The target is ribose-5-phosphate isomerase from an archaeon, and the binder is an antibody Fv made of a heavy chain (HC) and a light chain (LC), each numbered sequentially from its first residue.

Target sequence: MEKEVSTIFLASDHAGFALKEKIKDYLILKGYTIFDFGPFKFNKDDDYSDYAFNVAEKVVKSKDCLGVLICGSAAGMCIAANKVSGARAIAAYDSCISKLAREYNNANILCLSSRFISEDKNKKILDAFLKARFSNAERHKRRINKIEVYEKKHG

Starting binder: VH: QVQLQQSGAELVRAGSSVKMSCKASGYTFTRYYINWVKQRPGQGLEWIGYINPRYGTTSYNEKFKGKTTLTVDRSSSTAYMQLRSLTSEDAAVYFCARPHEIHGSPPGLELGSWGQGTTLTVSS VL: DIQMTQTTSSLSASLGDRVTISCRASQDISLRVNWYQQKPDGTVKLLIYYTDNLHSGVPSRFSGSGSGTDYSLTISNLEHEDIATYFCQQGRSSPYTFGGGTKLEIK

Modelled complex:
Amino acid sequence: MEKEVSTIFLASDHAGFALKEKIKDYLILKGYTIFDFGPFKFNKDDDYSDYAFNVAEKVVKSKDCLGVLICGSAAGMCIAANKVSGARAIAAYDSCISKLAREYNNANILCLSSRFISEDKNKKILDAFLKARFSNAERHKRRINKIEVYEKKHG
Amino acid sequence: QVQLQQSGAELVRAGSSVKMSCKASGYTFTRYYINWVKQRPGQGLEWIGYINPRYGTTSYNEKFKGKTTLTVDRSSSTAYMQLRSLTSEDAAVYFCARPHEIHGSPPGLELGSWGQGTTLTVSS
Amino acid sequence: DIQMTQTTSSLSASLGDRVTISCRASQDISLRVNWYQQKPDGTVKLLIYYTDNLHSGVPSRFSGSGSGTDYSLTISNLEHEDIATYFCQQGRSSPYTFGGGTKLEIK
Repeated sequence: MEKEVSTIFLASDHAGFALKEKIKDYLILKGYTIFDFGPFKFNKDDDYSDYAFNVAEKVVKSKDCLGVLICGSAAGMCIAANKVSGARAIAAYDSCISKLAREYNNANILCLSSRFISEDKNKKILDAFLKARFSNAERHKRRINKIEVYEKKHG
Repeated sequence: QVQLQQSGAELVRAGSSVKMSCKASGYTFTRYYINWVKQRPGQGLEWIGYINPRYGTTSYNEKFKGKTTLTVDRSSSTAYMQLRSLTSEDAAVYFCARPHEIHGSPPGLELGSWGQGTTLTVSS
Repeated sequence: DIQMTQTTSSLSASLGDRVTISCRASQDISLRVNWYQQKPDGTVKLLIYYTDNLHSGVPSRFSGSGSGTDYSLTISNLEHEDIATYFCQQGRSSPYTFGGGTKLEIK
């Protein structure tokens, strides 16, 4: 059985800042170790890609961790994070998709929308992501390996 | 503005105990761990332990178990460190510090705010 | 316990120079290193956290790098205010040990 994840790398842009702070409190109460990579105050001029790269780079170099990135739609964070080799980010608007992304695709970064998804629904999406485990089925490992080979060849 | 104001210098007799304080202001005291760090003259920094002000739970460097007790008073937003059975080895500057951000991680990671230090001198 | 070693205890450099301070862990610390500056008056400040993240208010001429067991702090374009002792600290496992420090002097 896969080891339980205990460490979360967290960041947002300005659009996700308020939600990030609430998600941080929530995860701490649930017993996770959190590394918040910012922002630590609202900055309307920040760029989501800087935060996405920072978190994704650390996630791929670390064990027993997952990343959580928050922006307005979640799309920009997801796009940017997936440019980092070994990152498997998913923008999830419901808990079923976030669960399946973990179980089937071994997603290691969850991207949340502050603008389109309520705080309570985002917490459910997050819980489903964190509670799920990669299935380790051979067909899923094979498919993920094709992505990894592609990244090395074109990276 | 985050501030950690430590109590003044102490001159204490060997064999006795001392209790020093770290008063926090500019933030919600119960949301951040308080770490304590020792620095003997001409030497580096040594992590003593931390306390979670919300629950009073502690974690100590094994070297300092039995020597130190960390406590808090939530009503005054003050953390305390008591050292017992003082010897010359305990003469040092002691810092309190808190992480720069809220997290459930071990508080020895990113100590963004430091007190000014309390100098302890031990007399024979 | 994880031992943090800063082999250079003292370093002398000129204004405007670029210096690199090294720190080695006795085992893999998975990027969990912080860097602190202690001024001559005893004041301690966080510079870099989690290997390469600059703490708020720290000049961009400070940077961090490394992986595994080997980490470094780089100071570009040295200024007089950089006279200080620099400590690394691992955050991987308790006790959260510091390196022995590297004292930087401007000649």

Every structure and every change in binding described here is computed from models, and none of it has been tested at the bench.

The first mutant carries one edit, HC Ser105 to Ala. Ser105 sits in CDR-H3, and in the starting design it makes only slight contact with target Thr33. After the edit, the predicted affinity for the target is much lower, so the starting design remains the running best. The model finds no placement of this mutant that it can trust, so there are no new contacts to read. Alanine differs from serine only by the missing hydroxyl, and the slight contact with Thr33 doesn't explain so large a drop.

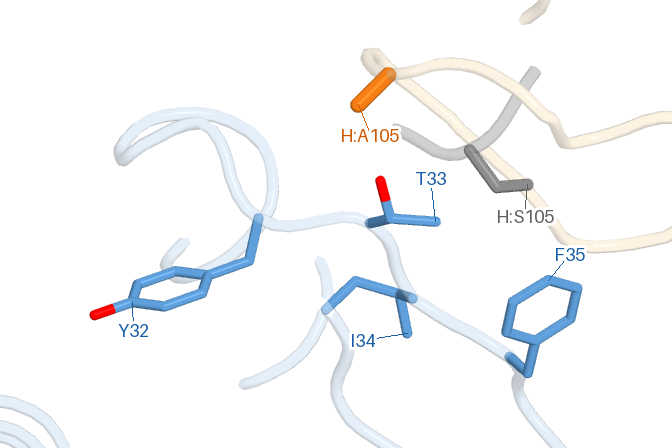
Close-up of HC Ser105 to Ala, with the old side chain in gray, the new one in orange and target residues Tyr32, Thr33, Ile34 and Phe35 in blue; the mutant is laid onto the earlier design's pose. The close-ups each come from a single predicted structure, whose polar contacts are dashed; the text goes by what most predictions agree on, which may be fewer bonds.

The next mutant takes LC Asp52 to Trp. Asp52 lies in CDR-L2, where its negative charge forms a salt bridge with target Lys58. The predicted consequence of this edit is strongly weakened binding, and the running best stays as it was. Once more the model offers no dependable pose. A likely reason is that tryptophan is bulky and uncharged, so it cannot replace the ionic partner that Lys58 had.

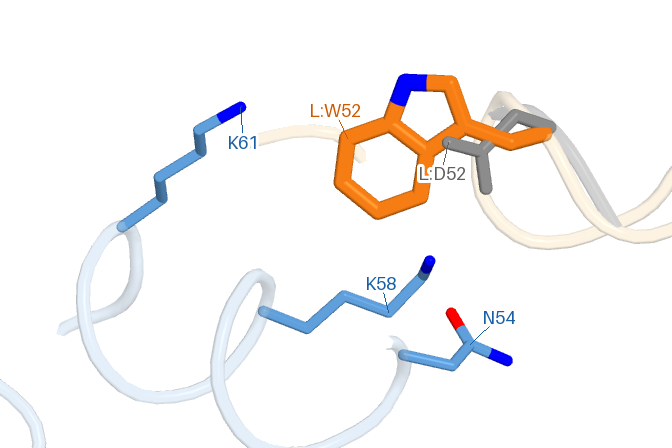
Close-up of LC Asp52 to Trp, laid onto the earlier design's pose, with target residues Asn54, Lys58 and Lys61.

The same position is now edited differently: LC Asp52 to Lys. The old residue is still the aspartate paired with target Lys58. Introduced into the binder, the edit gives a predicted affinity that is badly compromised, and it is not carried forward. No reliable pose emerges here either. The probable cause is charge: a lysine at this position would bring a second positive group towards Lys58, replacing attraction with repulsion.

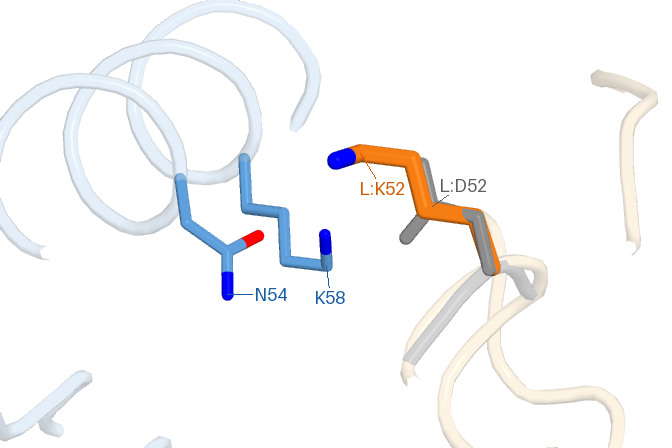
Close-up of LC Asp52 to Lys, laid onto the earlier design's pose, with target residues Asn54 and Lys58.

Two positions earlier in CDR-L2, the next edit is LC Tyr50 to Arg. Tyr50 rests against a largely aromatic patch of the target, Phe9, Phe35 and Phe37, and also touches Lys58. When the edit is introduced, the complex with the target is predicted to be far weaker, and the running best is unchanged. The model cannot place this mutant with confidence. Arginine puts a positive charge beside Lys58 and among greasy rings, which plausibly suits neither.

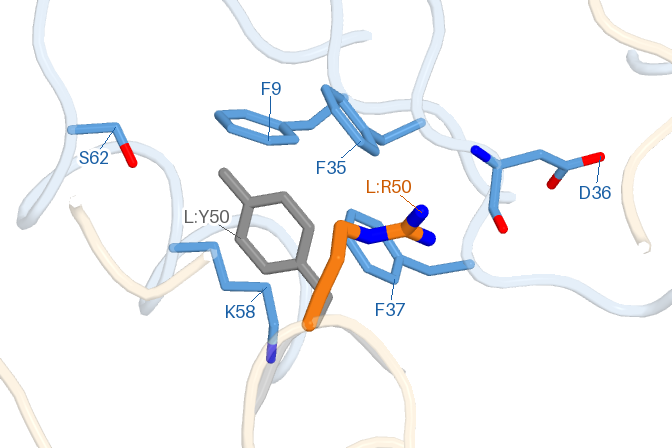
Close-up of LC Tyr50 to Arg, laid onto the earlier design's pose, with target residues Phe9, Phe35, Asp36, Phe37, Lys58 and Ser62.

The next mutant combines two edits, HC Pro106 to Ser and LC Tyr50 to Met. Pro106, in CDR-H3, only grazes target Thr33, while Tyr50 covers the patch just described. After these edits, the predicted affinity for the target is higher, and the pair becomes the running best. Ser106 now sits firmly against Thr33, and Met50 keeps all four of tyrosine's contacts. Elsewhere, LC Asp28 gains a salt bridge with target Lys63, and LC Arg32 loses its contact with Phe35. Methionine is uncharged and nonpolar, which probably lets it stay on the phenylalanines, but the two edits came together and the gain cannot be assigned to either.

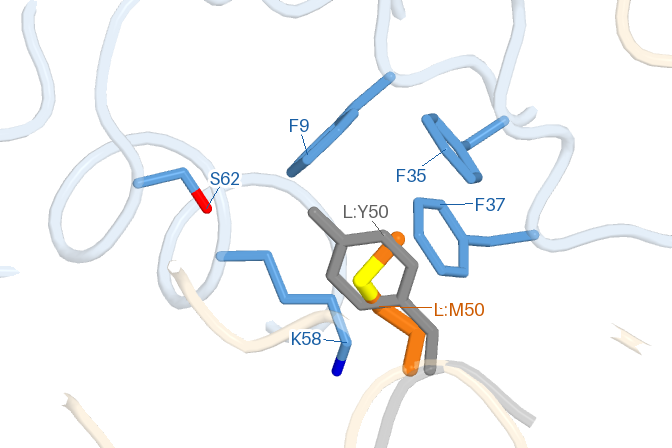
Close-up of LC Tyr50 to Met, with target residues Phe9, Phe35, Phe37, Lys58 and Ser62.

On this new running best, the next mutant has HC Ser105 to Met and LC Ser30 to Met. Ser105 is now better engaged than at the start: its side chain hydrogen-bonds to the backbone of target Gly31, and its own backbone bonds with that of Tyr32. Ser30, in CDR-L1, lies at the edge of Ser62 and Lys63. The predicted consequence of the two edits is weakened binding, so neither is kept. Met30 does settle against Ser62 and Lys63, but Met105 has only a faint contact with Ile28, and both of serine's hydrogen bonds are gone. Nearby, HC Ile102 swaps Ile28 for Asp36, and HC Ser106 leaves Thr33. The likely cost is the loss of a polar side chain at 105, though the pairing leaves that unproven.

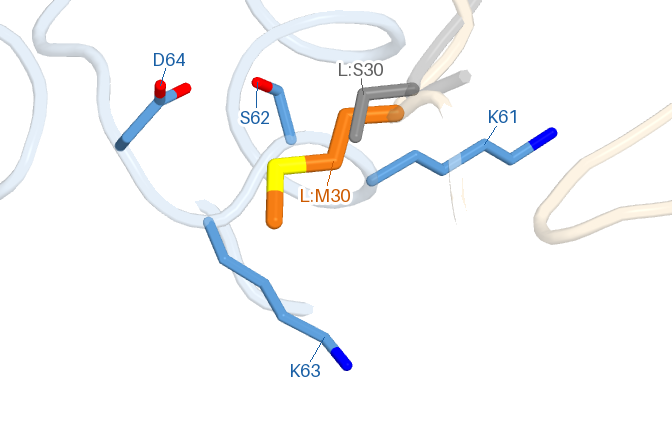
Close-up of LC Ser30 to Met, with target residues Lys61, Ser62, Lys63 and Asp64.

Two light-chain edits come next: Tyr49 to Ser and Asn53 to Asp. Tyr49 is a framework residue whose ring lies on target Phe37. Asn53, in CDR-L2, also touches Phe37 and hydrogen-bonds to Asn54. Introduced into the binder, the edits give a predicted affinity that is severely compromised, and the running best holds. Asp53 keeps Phe37 and gains a salt bridge with Lys58, but Ser49 has no lasting contact. The whole pose shifts, costing the salt bridge between HC Arg31 and target Asp25 and the contact between HC His100 and Phe40. Loss of the aromatic ring at 49 may be to blame, but this mutant cannot separate the two edits.

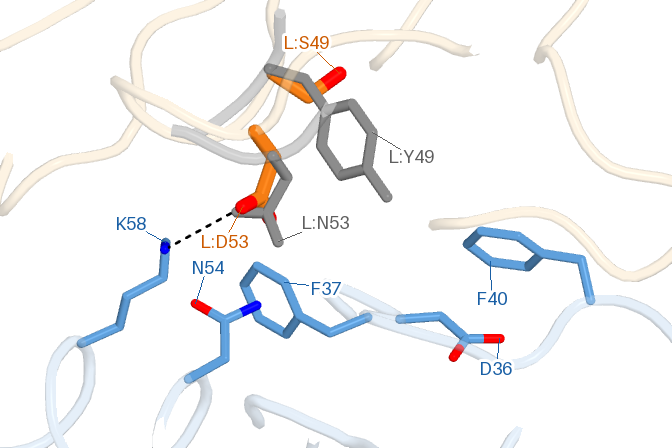
Close-up of LC Asn53 to Asp and LC Tyr49 to Ser, with target residues Asp36, Phe37, Phe40, Asn54 and Lys58.

Now LC Ser30 to Asp is tried alone. As before, Ser30 is in CDR-L1 and only brushes target Ser62 and Lys63. When the edit is introduced, the complex with the target is predicted to be weaker, and serine stays. Yet the model shows Asp30 resting on Ser62, its side chain hydrogen-bonded to the backbone of Lys63, while LC Arg32 regains Phe35. No contact is listed as lost, so the contacts do not explain this result. It is a useful reminder that more contacts do not guarantee a better prediction.

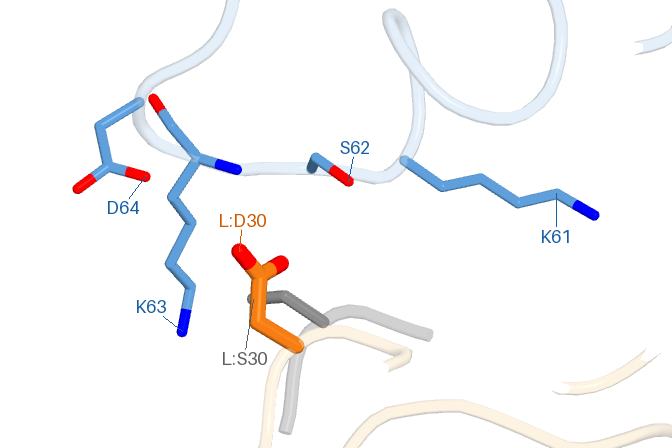
Close-up of LC Ser30 to Asp, with target residues Lys61, Ser62, Lys63 and Asp64.

The next mutant has the single edit HC Ser105 to Leu. The serine it replaces holds the two hydrogen bonds to target Gly31 and Tyr32. After the edit, the predicted affinity for the target is lower, and the running best is kept. Leu105 makes only marginal contact with Ile28. HC Ile102 moves from Ile28 to Phe35 and Asp36, and HC Ser106 again loses Thr33. Leucine's side chain cannot form hydrogen bonds, which probably accounts for part of the loss.

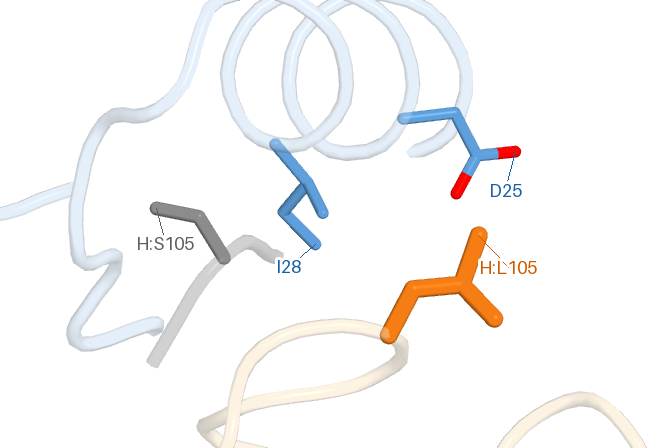
Close-up of HC Ser105 to Leu, with the old binder laid onto the new pose and target residues Asp25 and Ile28.

That leucine edit is then paired with another: HC His103 to Asp and HC Ser105 to Leu. His103 is a well-connected CDR-H3 residue. Its backbone and its side chain both hydrogen-bond to the backbone of target Ile34, and it packs against Phe35. The predicted consequence of the pair is strongly weakened binding, and neither edit is carried forward. Asp103 keeps only a slight contact with Ile28, and Leu105 has no steady contact at all. Since Ser105 to Leu alone had a smaller predicted cost, the exchange at 103 probably adds its own, perhaps because aspartate has no aromatic ring to set against Phe35.

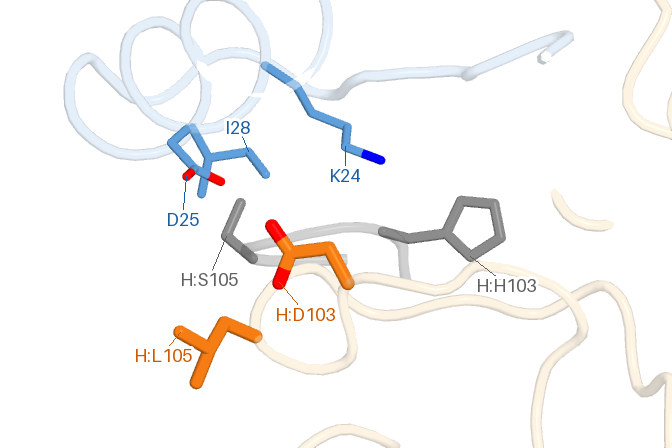
Close-up of HC His103 to Asp and HC Ser105 to Leu, with the old binder laid onto the new pose and target residues Lys24, Asp25 and Ile28.

The next mutant joins HC Gly104 to Ala with LC Tyr49 to Asn. Gly104, in CDR-H3, lightly touches target Ile28 and Tyr32; Tyr49 is the framework ring on Phe37. Introduced into the binder, these edits give a predicted affinity that is heavily compromised, and the running best does not change. The pose shifts. The backbone of Ala104 hydrogen-bonds to Lys24, and HC His103 moves to Glu21 and Phe40, but the HC Arg31 salt bridge with Asp25 is lost. Asn49 barely reaches Phe35 and Asp36. Asparagine is polar and lacks an aromatic ring, a plausible handicap beside Phe37, though the glycine edit may share the blame.

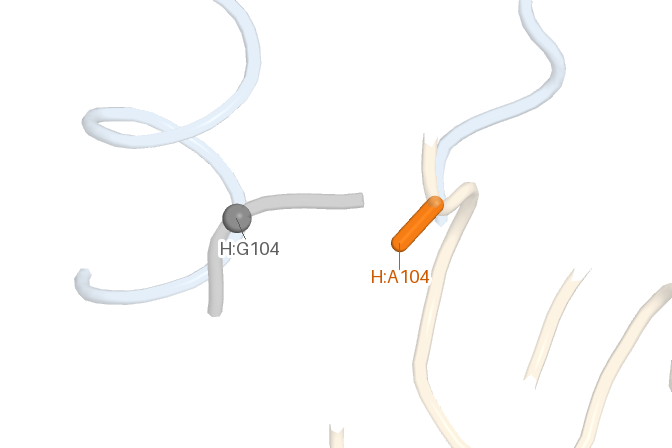
Close-up of HC Gly104 to Ala, with the old binder laid onto the new pose; no target residue is close enough to be drawn.

HC Ser105 is edited once more, this time to Pro. The starting point is unchanged: a side-chain hydrogen bond to the backbone of target Gly31 and a backbone pairing with Tyr32. When the edit is introduced, the complex with the target is predicted to be weaker, and serine remains. Pro105 packs against Ile28, and HC Ile102 takes up Phe35 and Asp36, but both serine hydrogen bonds disappear and HC Ser106 leaves Thr33. Proline's nonpolar side chain likely cannot make up for the lost hydroxyl.

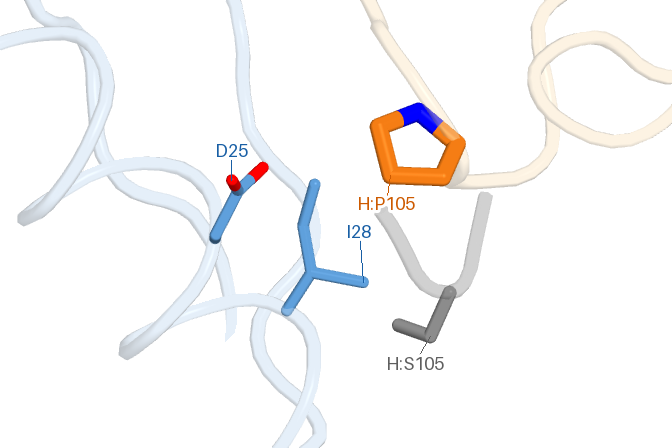
Close-up of HC Ser105 to Pro, with the old binder laid onto the new pose and target residues Asp25 and Ile28.

Attention moves to HC His100 to Phe. His100 is a CDR-H3 residue whose ring lies against target Phe40. After the edit, the predicted affinity for the target is higher, and Phe100 joins the running best. The new ring keeps the contact with Phe40, while the LC Asp28 salt bridge with Lys63 is no longer seen. Phenylalanine is aromatic like histidine but less polar, which probably suits a phenylalanine partner better.

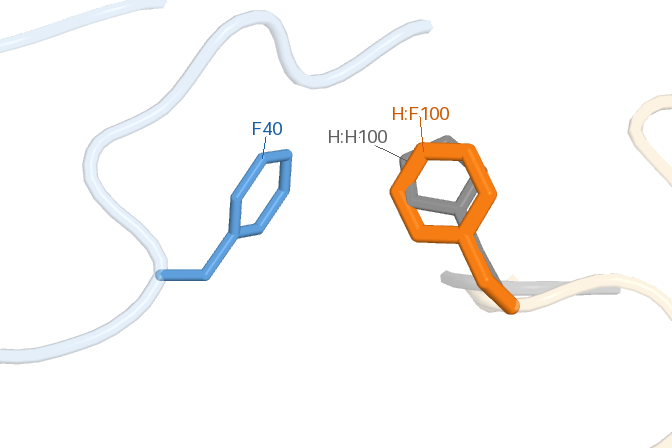
Close-up of HC His100 to Phe, with target residue Phe40.

Next door, the edit is HC Glu101 to Gln. Glu101 has mixed surroundings: it forms a salt bridge with target Lys24 and touches Phe40, but its negative charge also lies close to that of Asp36. The predicted consequence of the edit is strengthened binding, and Gln101 is carried forward. Its side chain hydrogen-bonds to the backbone of Asp36 and packs on that residue, while the contacts with Lys24 and Phe40 go. Removing the charge probably relieves the repulsion from Asp36, at a price the prediction can afford.

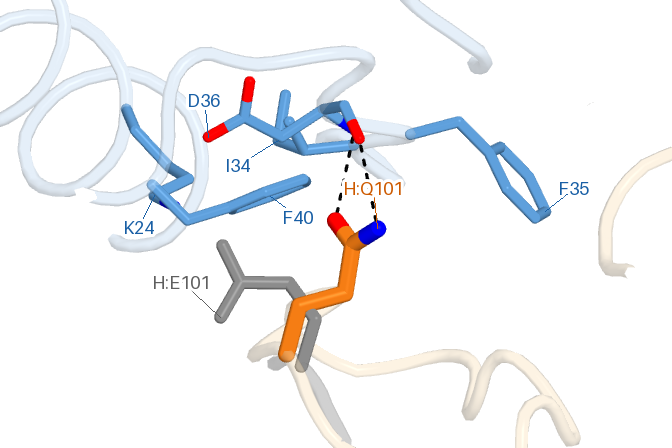
Close-up of HC Glu101 to Gln, with target residues Lys24, Ile34, Phe35, Asp36 and Phe40.

The last mutant returns to CDR-L2 with LC Asp52 to Asn. Asp52 still holds its salt bridge with target Lys58. Introduced into the binder, the edit gives a predicted affinity that is essentially conserved, so the running best keeps its aspartate. Asn52 exchanges the salt bridge for a hydrogen bond to Lys58. It is uncharged but polar and compact, which may be why it is tolerated.

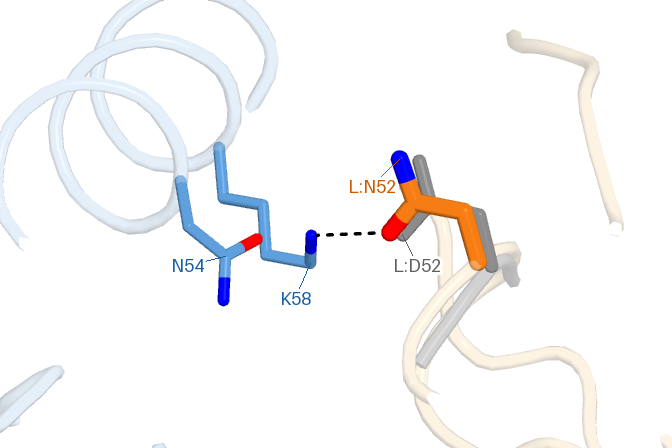
Close-up of LC Asp52 to Asn, with target residues Asn54 and Lys58.

The overall best is therefore the mutant that added Gln101. It carries four edits, HC His100 to Phe, HC Glu101 to Gln, HC Pro106 to Ser and LC Tyr50 to Met, and is predicted to bind far better than the starting design.

Final binder: VH: QVQLQQSGAELVRAGSSVKMSCKASGYTFTRYYINWVKQRPGQGLEWIGYINPRYGTTSYNEKFKGKTTLTVDRSSSTAYMQLRSLTSEDAAVYFCARPFQIHGSSPGLELGSWGQGTTLTVSS VL: DIQMTQTTSSLSASLGDRVTISCRASQDISLRVNWYQQKPDGTVKLLIYMTDNLHSGVPSRFSGSGSGTDYSLTISNLEHEDIATYFCQQGRSSPYTFGGGTKLEIK

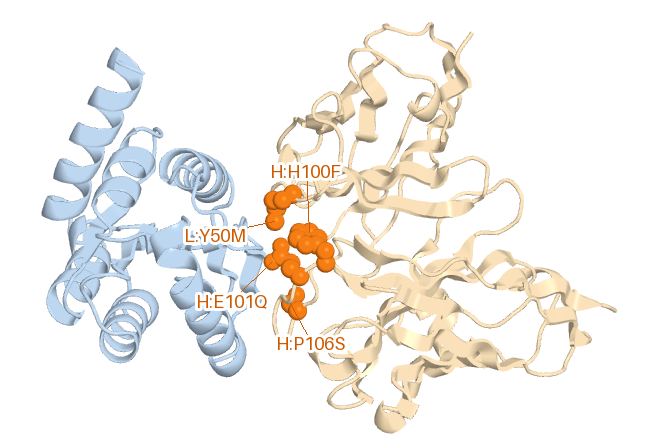
The whole final complex, with the target in pale blue, the binder in pale orange and the side chains that differ from the start shown as orange spheres.

What, then, do the predictions favor against this target? In CDR-H3, position 100 wants an aromatic ring for Phe40, with phenylalanine ahead of histidine. Position 101, near Asp36, favors a neutral polar side chain over a negative one. Position 105 should stay serine: alanine, leucine and proline each score worse alone, and methionine does so in a pair. His103 looks worth keeping for its bonds to Ile34, and Ser106 may help through Thr33, but both were only edited in company.

On the light chain, position 50 faces phenylalanines and Lys58, so an uncharged side chain such as methionine or tyrosine fits and arginine does not. Position 52 needs a compact polar partner for Lys58, either aspartate or asparagine, and neither lysine nor tryptophan. Tyr49 is probably best left as an aromatic, though both of its replacements came with a second edit. Ser30 is best left alone, for reasons the contacts do not reveal. HC Arg31, paired with Asp25, and LC Leu31, resting on Lys58 and Lys61, also belong to the final modeled interface, but neither was varied, so their importance remains open.